Engineer: The target is a DUF7716 domain-containing protein from Myxococcaceae, possibly just one domain of it. The site spans helices, loops and a short stretch of strand, mixing aromatic, polar and acidic side chains. The binder is an antibody Fv.

The target sequence is: MSEPRFETLGAVLKDIQNRNWLHSLYGATRPPWTADTLCVVLERDTYSEEVPEFARRHSLRDVLSVHQAQGIVENARRQLAEPGVDELVQAFNYYFKKDAFIRFTER

The starting design is: VH: QVQLQESGPGLVQPSQSLSITCTVSGFSLTIRNIHWVRQSPGKGLEWLGVIEKRRFRYYNAAFISRLSISKDNSKSQVFFKMNSLQTNDTAIYFCVRGGRSGTLQRYWGQGTLVTVSA VL: DVLMTQTPLSLPVSLGDQASISCRSSQTLLNDDYYQLLEWYLQKPGQSPKLLIYKISSRASGVPDRFSGSGSGTDFTLKISRVEAADLGVYYCFQYTPFTRTFGGGTKLEIK

Predicted complex (target, then binder):
């Protein structure tokens, strides 16, 4: 049984394609976040409305699903060959604020 | 009480576009995904696509070139548009409230019949 | 794409019989940490489909225990231990993955 662990947003986004798409990203605050903001990826039953115990104990909220975060990172990689952590965090914050994918070609 | 209601045109001519509005009540579109499913006479059920609570969209590959789903959270409405209809697109079209991770759940609209005929 | 093939297309039974409906996927639907999900729906005439079984074998709320789901990999089965009149209709399997959601072609459960 794997215990939930807090991770930085940057580490999670860099590894997001290896995470289970049915899980969700939880955090204490609403975005915008930084690369160093602590969050946790938690399993939850897709057929249950119950808040996971770890999230309830630490007063965490469901911010985005892993599937949504995977889509954000995939969209960034279609625009940039190797997006850095700063671009991934920018894409994450943009998606949360605008409900849309960021466009990096607008400079 | 959770409800979904489709409103569509009934009859559409070939090559025209189909627009259906799904009006929801008893929940917010900011917390749930909405799927579209159709049922053709004699063909059974087909999943068409989903718009997630954060507007990310997935479409059935067979329909991706002609299907667009959008929504207005403040009006509790989801909009289904499909271009270039043919007679084999005649079907009952459903909107369905999804689970938290994109699963279908128990709340389906009644469906709206769309007939594609000259 | 994941193709779902249901057999039989029509299943005539007498009330009280056991019924067995098969669903085969073109790709493995493993429930190993990836949580590929398979569901069963019943659609009665004039109604919207209703969820019977989720996660391959879990019964939805209010579904009697004479319904059971099983299977793994590519082969899945729905069994009804004693068919009642309320069980008649069309049964669909349904799968979803990150990229696809697919119904089987349906199996009509009907009286001989």
């Amino acid at each position: 049984m794997s215990e939930p662990r807090f991770e930085t947003l940057g580490a999670v986004l860099k590894d997001i394609q290896n995470r289970n798409w049915l899980h969700s990203l939880y955090g204490a605050t609403r975005p915008p976040w930084t690369a160093d903001t602590l969050c946790v990826v938690l399993e939850r039953d897709t057929y249950s409305e119950e808040v996971p115990e770890f999230a309830r104990r630490h007063s965490l909220r469901d911010v985005l699903s892993v599937h949504q975060a995977q889509g954000i990172v995939e969209n960034a990689r279609r625009q940039l060959a190797e997006p850095g952590v700063d671009e991934l965090v920018q894409a994450f914050n943009y998606y949360f604020k605008k409900d849309a994918f960021i466009r990096f070609t607008e400079r | 009480q959770v409800q979904l209601q489709e409103s569509g045109p009934g009859l559409v001519q070939p090559s025209q576009s189909l627009s259906i509005t799904c009006t929801v009540s008893g929940f917010s579109l900011t917390i749930r995904n909405i799927h579209w499913v159709r049922q053709s006479p004699g063909k059974g059920l087909e999943w068409l696509g989903v718009i997630e609570k954060r507007r990310f969209r997935y479409y059935n590959a067979a329909f991706i070139s002609r299907l667009s789903i959008s929504k207005d959270n403040s009006k509790s409405q989801v909009f289904f548009k499909m271009n270039s209809l043919q007679t084999n697109d005649t079907a009952i079209y459903f909107c369905v409230r999804g689970g938290r991770s994109g699963t279908l759940q128990r709340y389906w609209g009644q469906g709206t019949l769309v007939t594609v005929s000259a | 794409d994941v193709l779902m093939t249901q057999t039989p297309l029509s299943l005539p039974v007498s009330l009280g019989d056991q019924a067995s409906i098969s669903c085969r996927s073109s790709q493995t639907l493993l429930n190993d940490d990836y949580y590929q999900l398979l569901e069963w729906y019943l659609q009665k005439p004039g109604q919207s489909p209703k969820l019977l079984i989720y996660k391959i074998s879990s019964r939805a709320s209010g579904v009697p225990d004479r319904f059971s789901g099983s299977g793994s990999g590519t082969d899945f089965t729905l069994k009804i231990s004693r068919v009642e009149a309320a069980d008649l209709g069309v049964y669909y399997c349904f799968q979803y993955t990150p990229f696809t959601r697919t119904f089987g072609g349906g199996t009509k459960l009907e009286i001989k």

Analyst: Every structure and binding effect discussed here is a computed prediction, not a measurement. Binder residues carry H: for the heavy chain or L: for the light chain, and target residues have no prefix. Numbering is sequential along each chain. Each candidate is compared with the baseline, the best design so far.

Engineer: In the light-chain framework, L:Tyr54 rests against the target's Tyr47. What does L:p.Tyr54Ser do?

Analyst: It is predicted to diminish binding, so the starting design remains the baseline. No reliable pose emerges for this candidate. Serine is probably too small to replace the surface that one aromatic ring offers another.

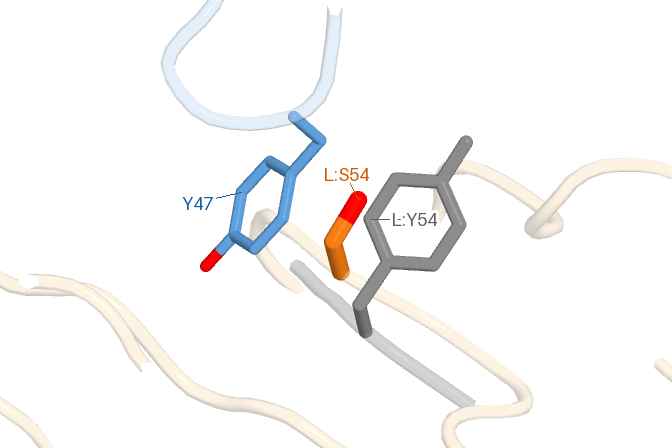
L:p.Tyr54Ser beside Tyr47, with the old side chain gray, the new one orange and the target residue blue. The close-ups each come from a single predicted structure, whose polar contacts are dashed; the text counts only contacts that most of the models share.

Engineer: L:Pro98 in CDR-L3 lies against Trp21, and its backbone hydrogen-bonds to His67. How does L:p.Pro98Arg fare?

Analyst: This candidate is a better predicted binder and becomes the baseline. The arginine contacts Trp21, His67 and Gln70, hydrogen-bonds to His67 and Gln70, and forms a salt bridge with Glu74. Its reach and positive charge seem to suit this polar, acidic helix, outweighing losses elsewhere, such as the hydrogen bond from H:Arg100 to the Glu49 backbone.

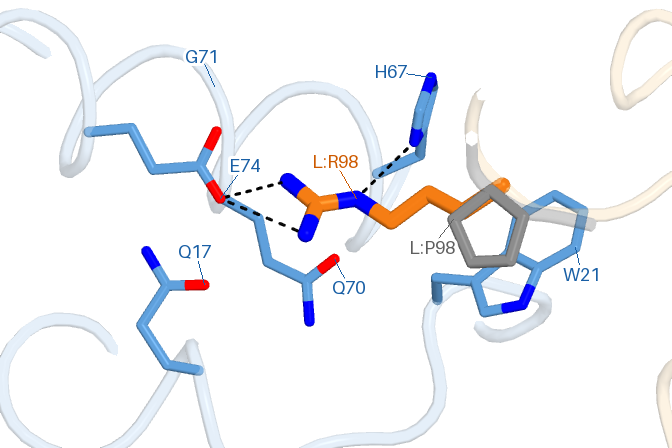
L:p.Pro98Arg with target residues Trp21, His67, Gln70 and Glu74.

Engineer: With L:Arg98 in place, H:Phe56 in CDR-H2 touches Gly71 and Phe101. What about H:p.Phe56Trp?

Analyst: Predicted binding is about the same, and the baseline stands. Tryptophan meets the same partners, while the backbone hydrogen bond from H:Arg54 to Tyr95 disappears. The larger ring apparently finds nothing more to grip.

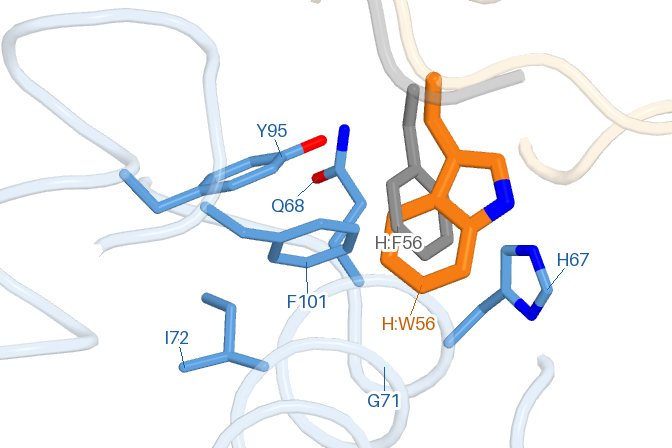
H:p.Phe56Trp near target residues Gly71, Tyr95 and Phe101.

Engineer: And H:p.Phe56Ile, which puts a branched aliphatic group where the ring meets Gly71 and Phe101?

Analyst: That is computed to be neutral, so phenylalanine stays. Isoleucine sits against Tyr95, Ala100 and Phe101. Elsewhere, H:Thr103 takes over the Thr46 contact from H:Ser101, H:Arg54 loses its backbone bond to Tyr95, and H:Arg100 loses its salt bridge with Glu49. An aromatic ring seems dispensable here.

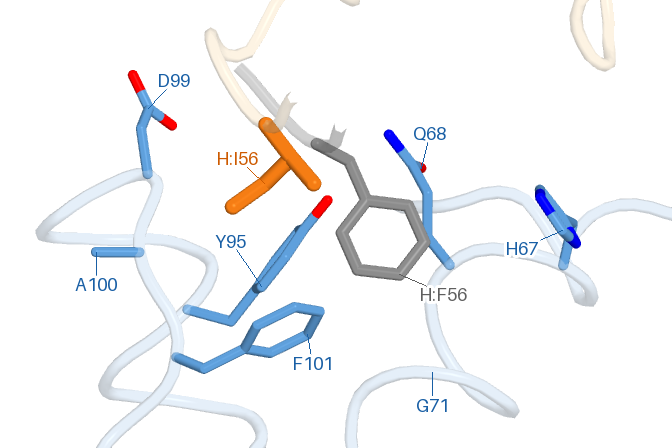
H:p.Phe56Ile near target residues Tyr95, Ala100 and Phe101.

Engineer: H:Arg54, also in CDR-H2, hydrogen-bonds to Tyr95 through its own backbone and bonds to the backbone of Phe96. It lies along Phe96 and Asp99, forming a salt bridge with the latter. What happens with H:p.Arg54Thr?

Analyst: The result is a poorer predicted binder, and the mutation is dropped. Its placement on the target is uncertain, but a short, uncharged threonine would presumably give up both the reach to Phe96 and the charge pairing with Asp99.

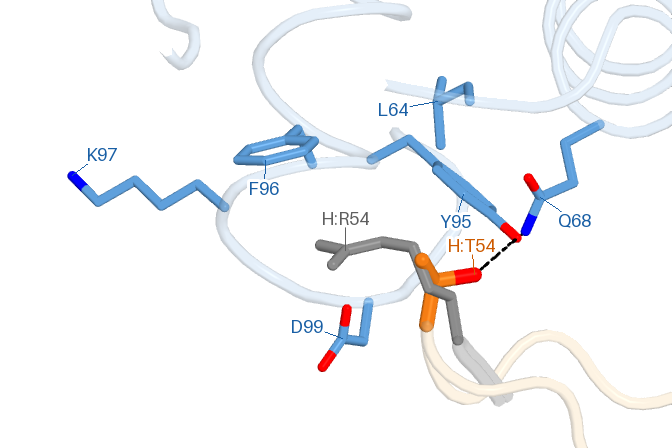
H:p.Arg54Thr with target residues Tyr95, Phe96 and Asp99.

Engineer: Its neighbor H:Arg55 only grazes Asp99. How does H:p.Arg55Asp compare?

Analyst: It is computed to be unfavorable and is not kept. There is no dependable pose to inspect. A plausible cause is repulsion, since the mutation brings a negative charge close to the target's Asp99.

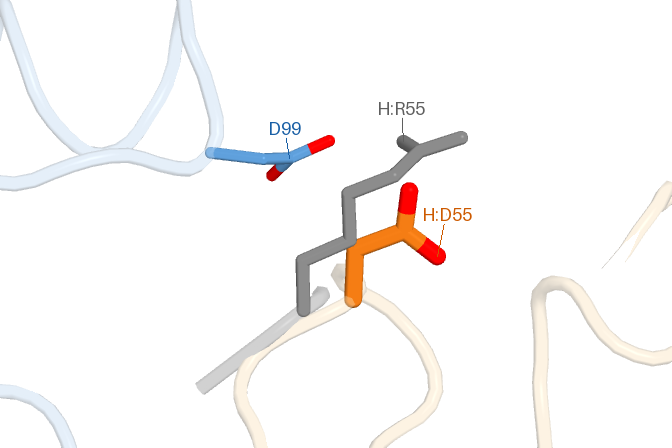
H:p.Arg55Asp beside the target's Asp99.

Engineer: Back at L:Tyr54, which leans on Tyr47, what comes of L:p.Tyr54Phe?

Analyst: Binding is predicted to be essentially unchanged, and the baseline keeps tyrosine. Phenylalanine preserves the contact with Tyr47. Read alongside the serine result, this suggests that the ring does the work and the hydroxyl adds little.

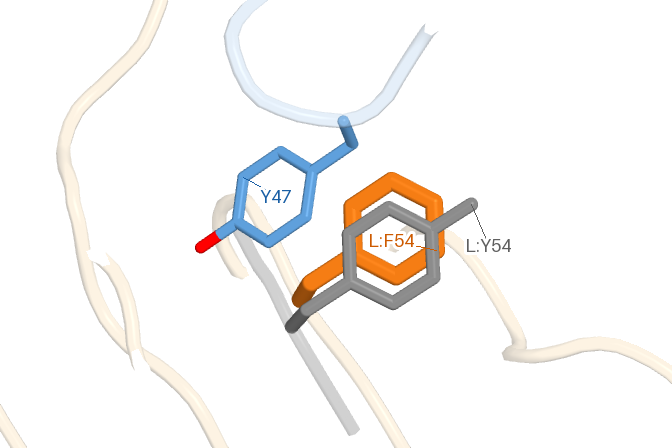
L:p.Tyr54Phe beside the target's Tyr47.

Engineer: What if H:Arg55, with its glancing contact to Asp99, becomes aromatic through H:p.Arg55Tyr?

Analyst: The candidate is a comparable predicted binder and does not replace the baseline. Tyrosine settles against Asp99, and H:Ser101 gains a hydrogen bond to the Leu22 backbone. Positive charge appears optional here, so aspartate's trouble more likely comes from its own charge or small size.

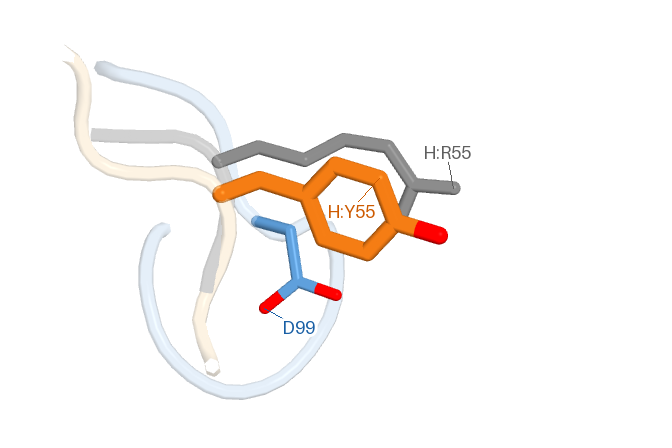
H:p.Arg55Tyr beside the target's Asp99.

Engineer: H:p.Phe56Met swaps the ring touching Gly71 and Phe101 for a flexible chain. What is the prediction?

Analyst: It is computed to make little difference, and phenylalanine is retained. Methionine contacts Gln68, Tyr95 and Phe101. Meanwhile, H:Ser101 trades Thr46 for Trp21, and L:Tyr96 gains a hydrogen bond to Tyr47. With tryptophan, isoleucine and methionine all tolerated, this patch seems to accept hydrophobic groups of quite different shapes.

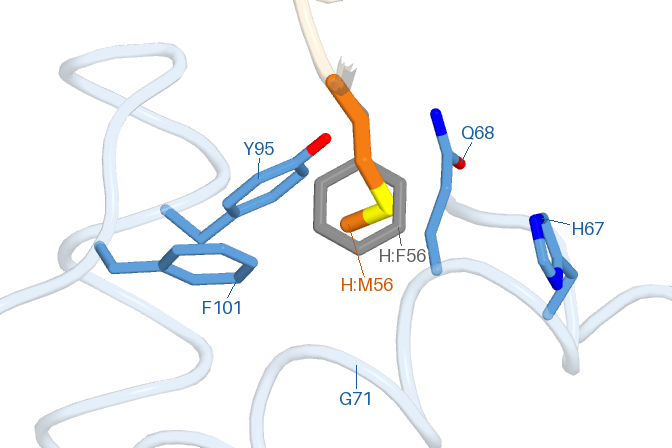
H:p.Phe56Met near target residues Gln68, Tyr95 and Phe101.

Engineer: L:Leu37 in CDR-L1 nestles among Trp21, Leu22 and Tyr47. What does L:p.Leu37Gly do?

Analyst: It is predicted to diminish binding sharply, so leucine stays. The candidate cannot be placed with confidence. Removing the side chain probably leaves a gap between those hydrophobic target residues, and glycine may also loosen the loop.

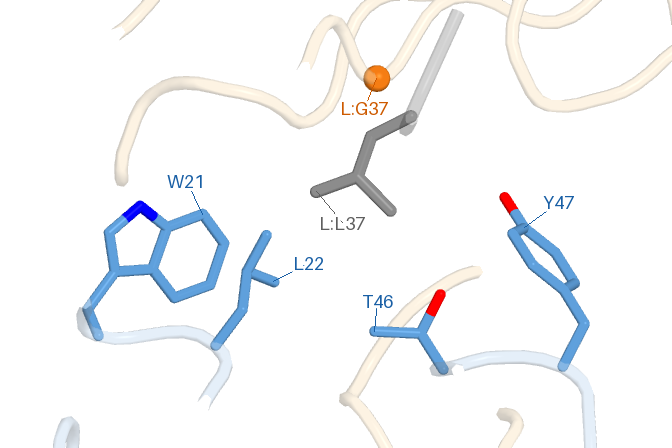
L:p.Leu37Gly laid onto the earlier design's pose, with target residues Trp21, Leu22 and Tyr47.

Engineer: L:Thr97 in CDR-L3 just brushes Trp21. How about L:p.Thr97Tyr?

Analyst: This one is a poorer predicted binder and is set aside. It yields no trustworthy pose, and so faint an original contact does not explain the loss. The bulky ring might crowd the loop that presents L:Tyr96 and L:Arg98.

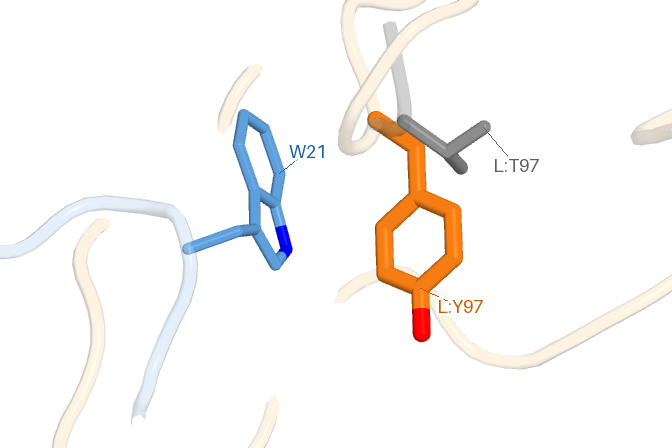
L:p.Thr97Tyr beside the target's Trp21.

Engineer: L:Glu39 in CDR-L1 both touches Tyr47 and hydrogen-bonds to it. What follows from L:p.Glu39Phe?

Analyst: The mutation is computed to be unfavorable, leaving glutamate in place. The new contacts are uncertain because no convincing pose is available. Phenylalanine cannot supply that hydrogen bond, and its bulk may fit badly, so this side of Tyr47 seems to prefer a polar partner.

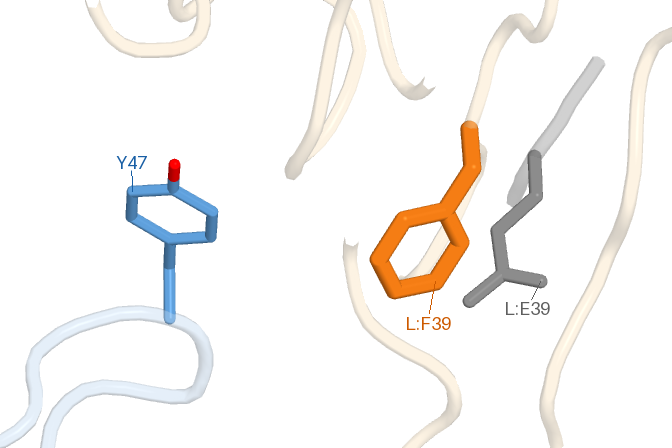
L:p.Glu39Phe beside the target's Tyr47.

Engineer: Returning to H:Arg54 and its bonds with Tyr95, Phe96 and Asp99, what does H:p.Arg54Gln give?

Analyst: It is predicted to diminish binding, and the baseline holds. Glutamine only skims Val63, Leu64, Gln68 and Asp99. The salt bridge from H:Arg100 to Glu49 and the hydrogen bond from L:Arg98 to His67 also go. A neutral amide apparently cannot stand in for a positive group here.

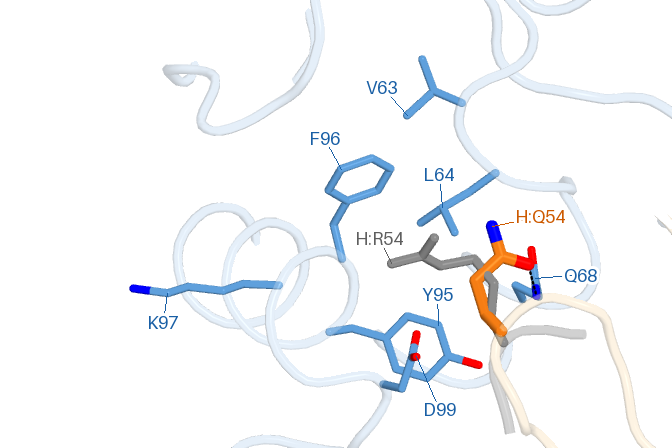
H:p.Arg54Gln with target residues Val63, Leu64, Gln68 and Asp99.

Engineer: And H:p.Arg54Val, facing that same group of Tyr95, Phe96 and Asp99?

Analyst: Valine makes a poorer predicted binder and is not adopted. It has only marginal contact with those residues and with Leu64 and Gln68, although L:Tyr34 picks up Asn20. A short hydrophobic group is probably ill matched to backbone oxygens and a carboxylate.

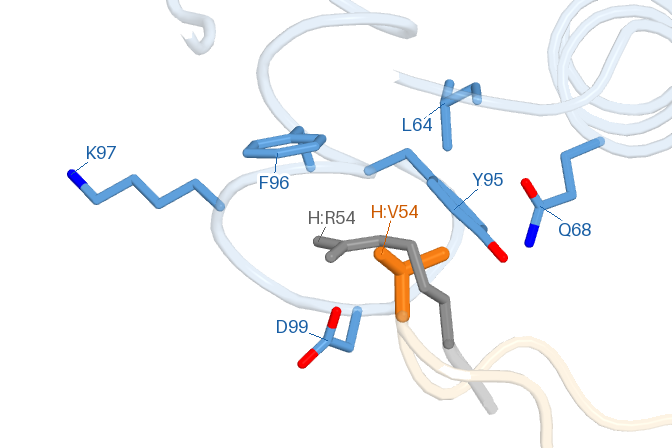
H:p.Arg54Val with target residues Leu64, Gln68, Tyr95, Phe96 and Asp99.

Engineer: What about H:p.Arg54Lys, where the arginine engages Tyr95, Phe96 and Asp99?

Analyst: It is predicted to boost binding greatly, and it joins L:Arg98 in the new baseline. Lysine keeps the hydrogen bonds to Tyr95 and Phe96 and the salt bridge with Asp99, and it also lies against Tyr95. Nearby, H:Lys53 gains a salt bridge with Asp62, and H:Phe56 exchanges Phe101 for Ile72. L:Arg98 loses its hydrogen bond to His67. Lysine retains the length and charge that threonine, glutamine and valine lack, and its slimmer tip may let the loop seat better than arginine does.

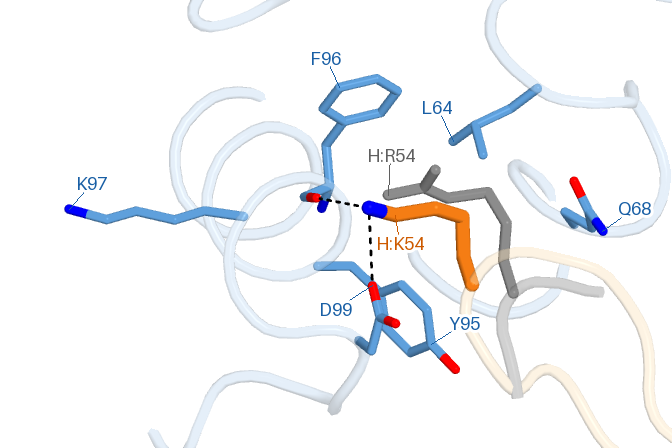
H:p.Arg54Lys with target residues Tyr95, Phe96 and Asp99.

Engineer: L:Arg101 in CDR-L3 has no consistent contact with the target. How does L:p.Arg101Leu turn out?

Analyst: It is computed to be strongly unfavorable, so arginine is kept. No reliable pose emerges, and target contacts do not explain the result. The arginine may support the shape of the loop or the pairing of the heavy and light chains.

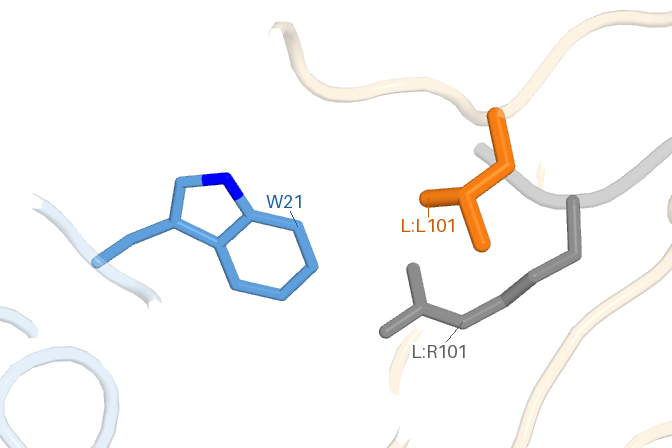
L:p.Arg101Leu with the target's Trp21.

Engineer: H:Ser101 in CDR-H3 now hydrogen-bonds to Arg44. What is the effect of H:p.Ser101Gly?

Analyst: Predicted binding stays about level, and the baseline keeps serine. Glycine makes only faint contact with Trp21, Leu22, Arg44 and Thr46. The serine's hydrogen bond seems to contribute little, or added flexibility offsets its loss.

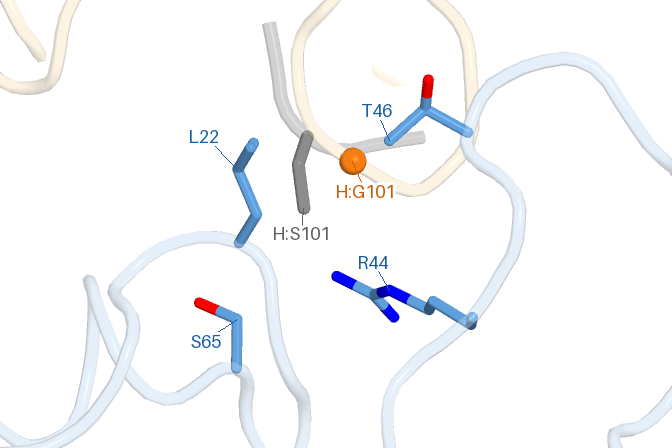
H:p.Ser101Gly near target residues Leu22, Arg44 and Thr46.

Engineer: Which design comes out best overall?

Analyst: The one carrying L:p.Pro98Arg and H:p.Arg54Lys. It is a far better predicted binder than the starting design, and its interface is modeled with confidence.

Its sequence is: VH: QVQLQESGPGLVQPSQSLSITCTVSGFSLTIRNIHWVRQSPGKGLEWLGVIEKKRFRYYNAAFISRLSISKDNSKSQVFFKMNSLQTNDTAIYFCVRGGRSGTLQRYWGQGTLVTVSA VL: DVLMTQTPLSLPVSLGDQASISCRSSQTLLNDDYYQLLEWYLQKPGQSPKLLIYKISSRASGVPDRFSGSGSGTDFTLKISRVEAADLGVYYCFQYTRFTRTFGGGTKLEIK

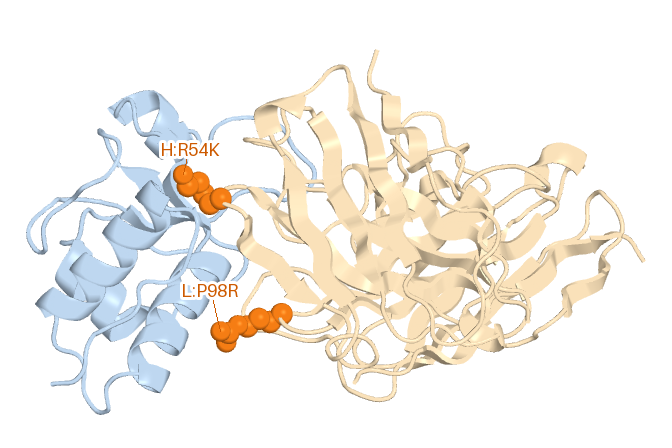
The whole final complex, with the target pale blue, the binder pale orange and the side chains changed by L:p.Pro98Arg and H:p.Arg54Lys as orange spheres.

Engineer: So what does this target want from a binder?

Analyst: The predictions favor long, positive side chains that reach its acidic residues. Lysine is the preferred choice at H:54, against Tyr95, Phe96 and Asp99, and arginine at L:98 spans Trp21, Gln70 and Glu74. The modeled complex extends that pattern, pairing H:Lys53 with Asp62, L:Lys55 with Asp45, and H:Arg32 and H:Arg100 with Glu49, though no mutation probes those positions.

They also favor a snug surround for Trp21, Leu22 and Tyr47: hydrophobic bulk at L:37, an aromatic ring at L:54 and a hydrogen-bonding partner at L:39. There is more freedom at H:56, which accepts varied hydrophobic groups, and at H:101, where serine or glycine serves.

They argue against short or uncharged residues at H:54, an acid at H:55 beside Asp99, shrinking L:Leu37 or L:Tyr54 to a tiny residue, and bulky rings at L:39 or L:97. They also favor keeping L:Arg101, which appears to matter even without a steady contact to the target.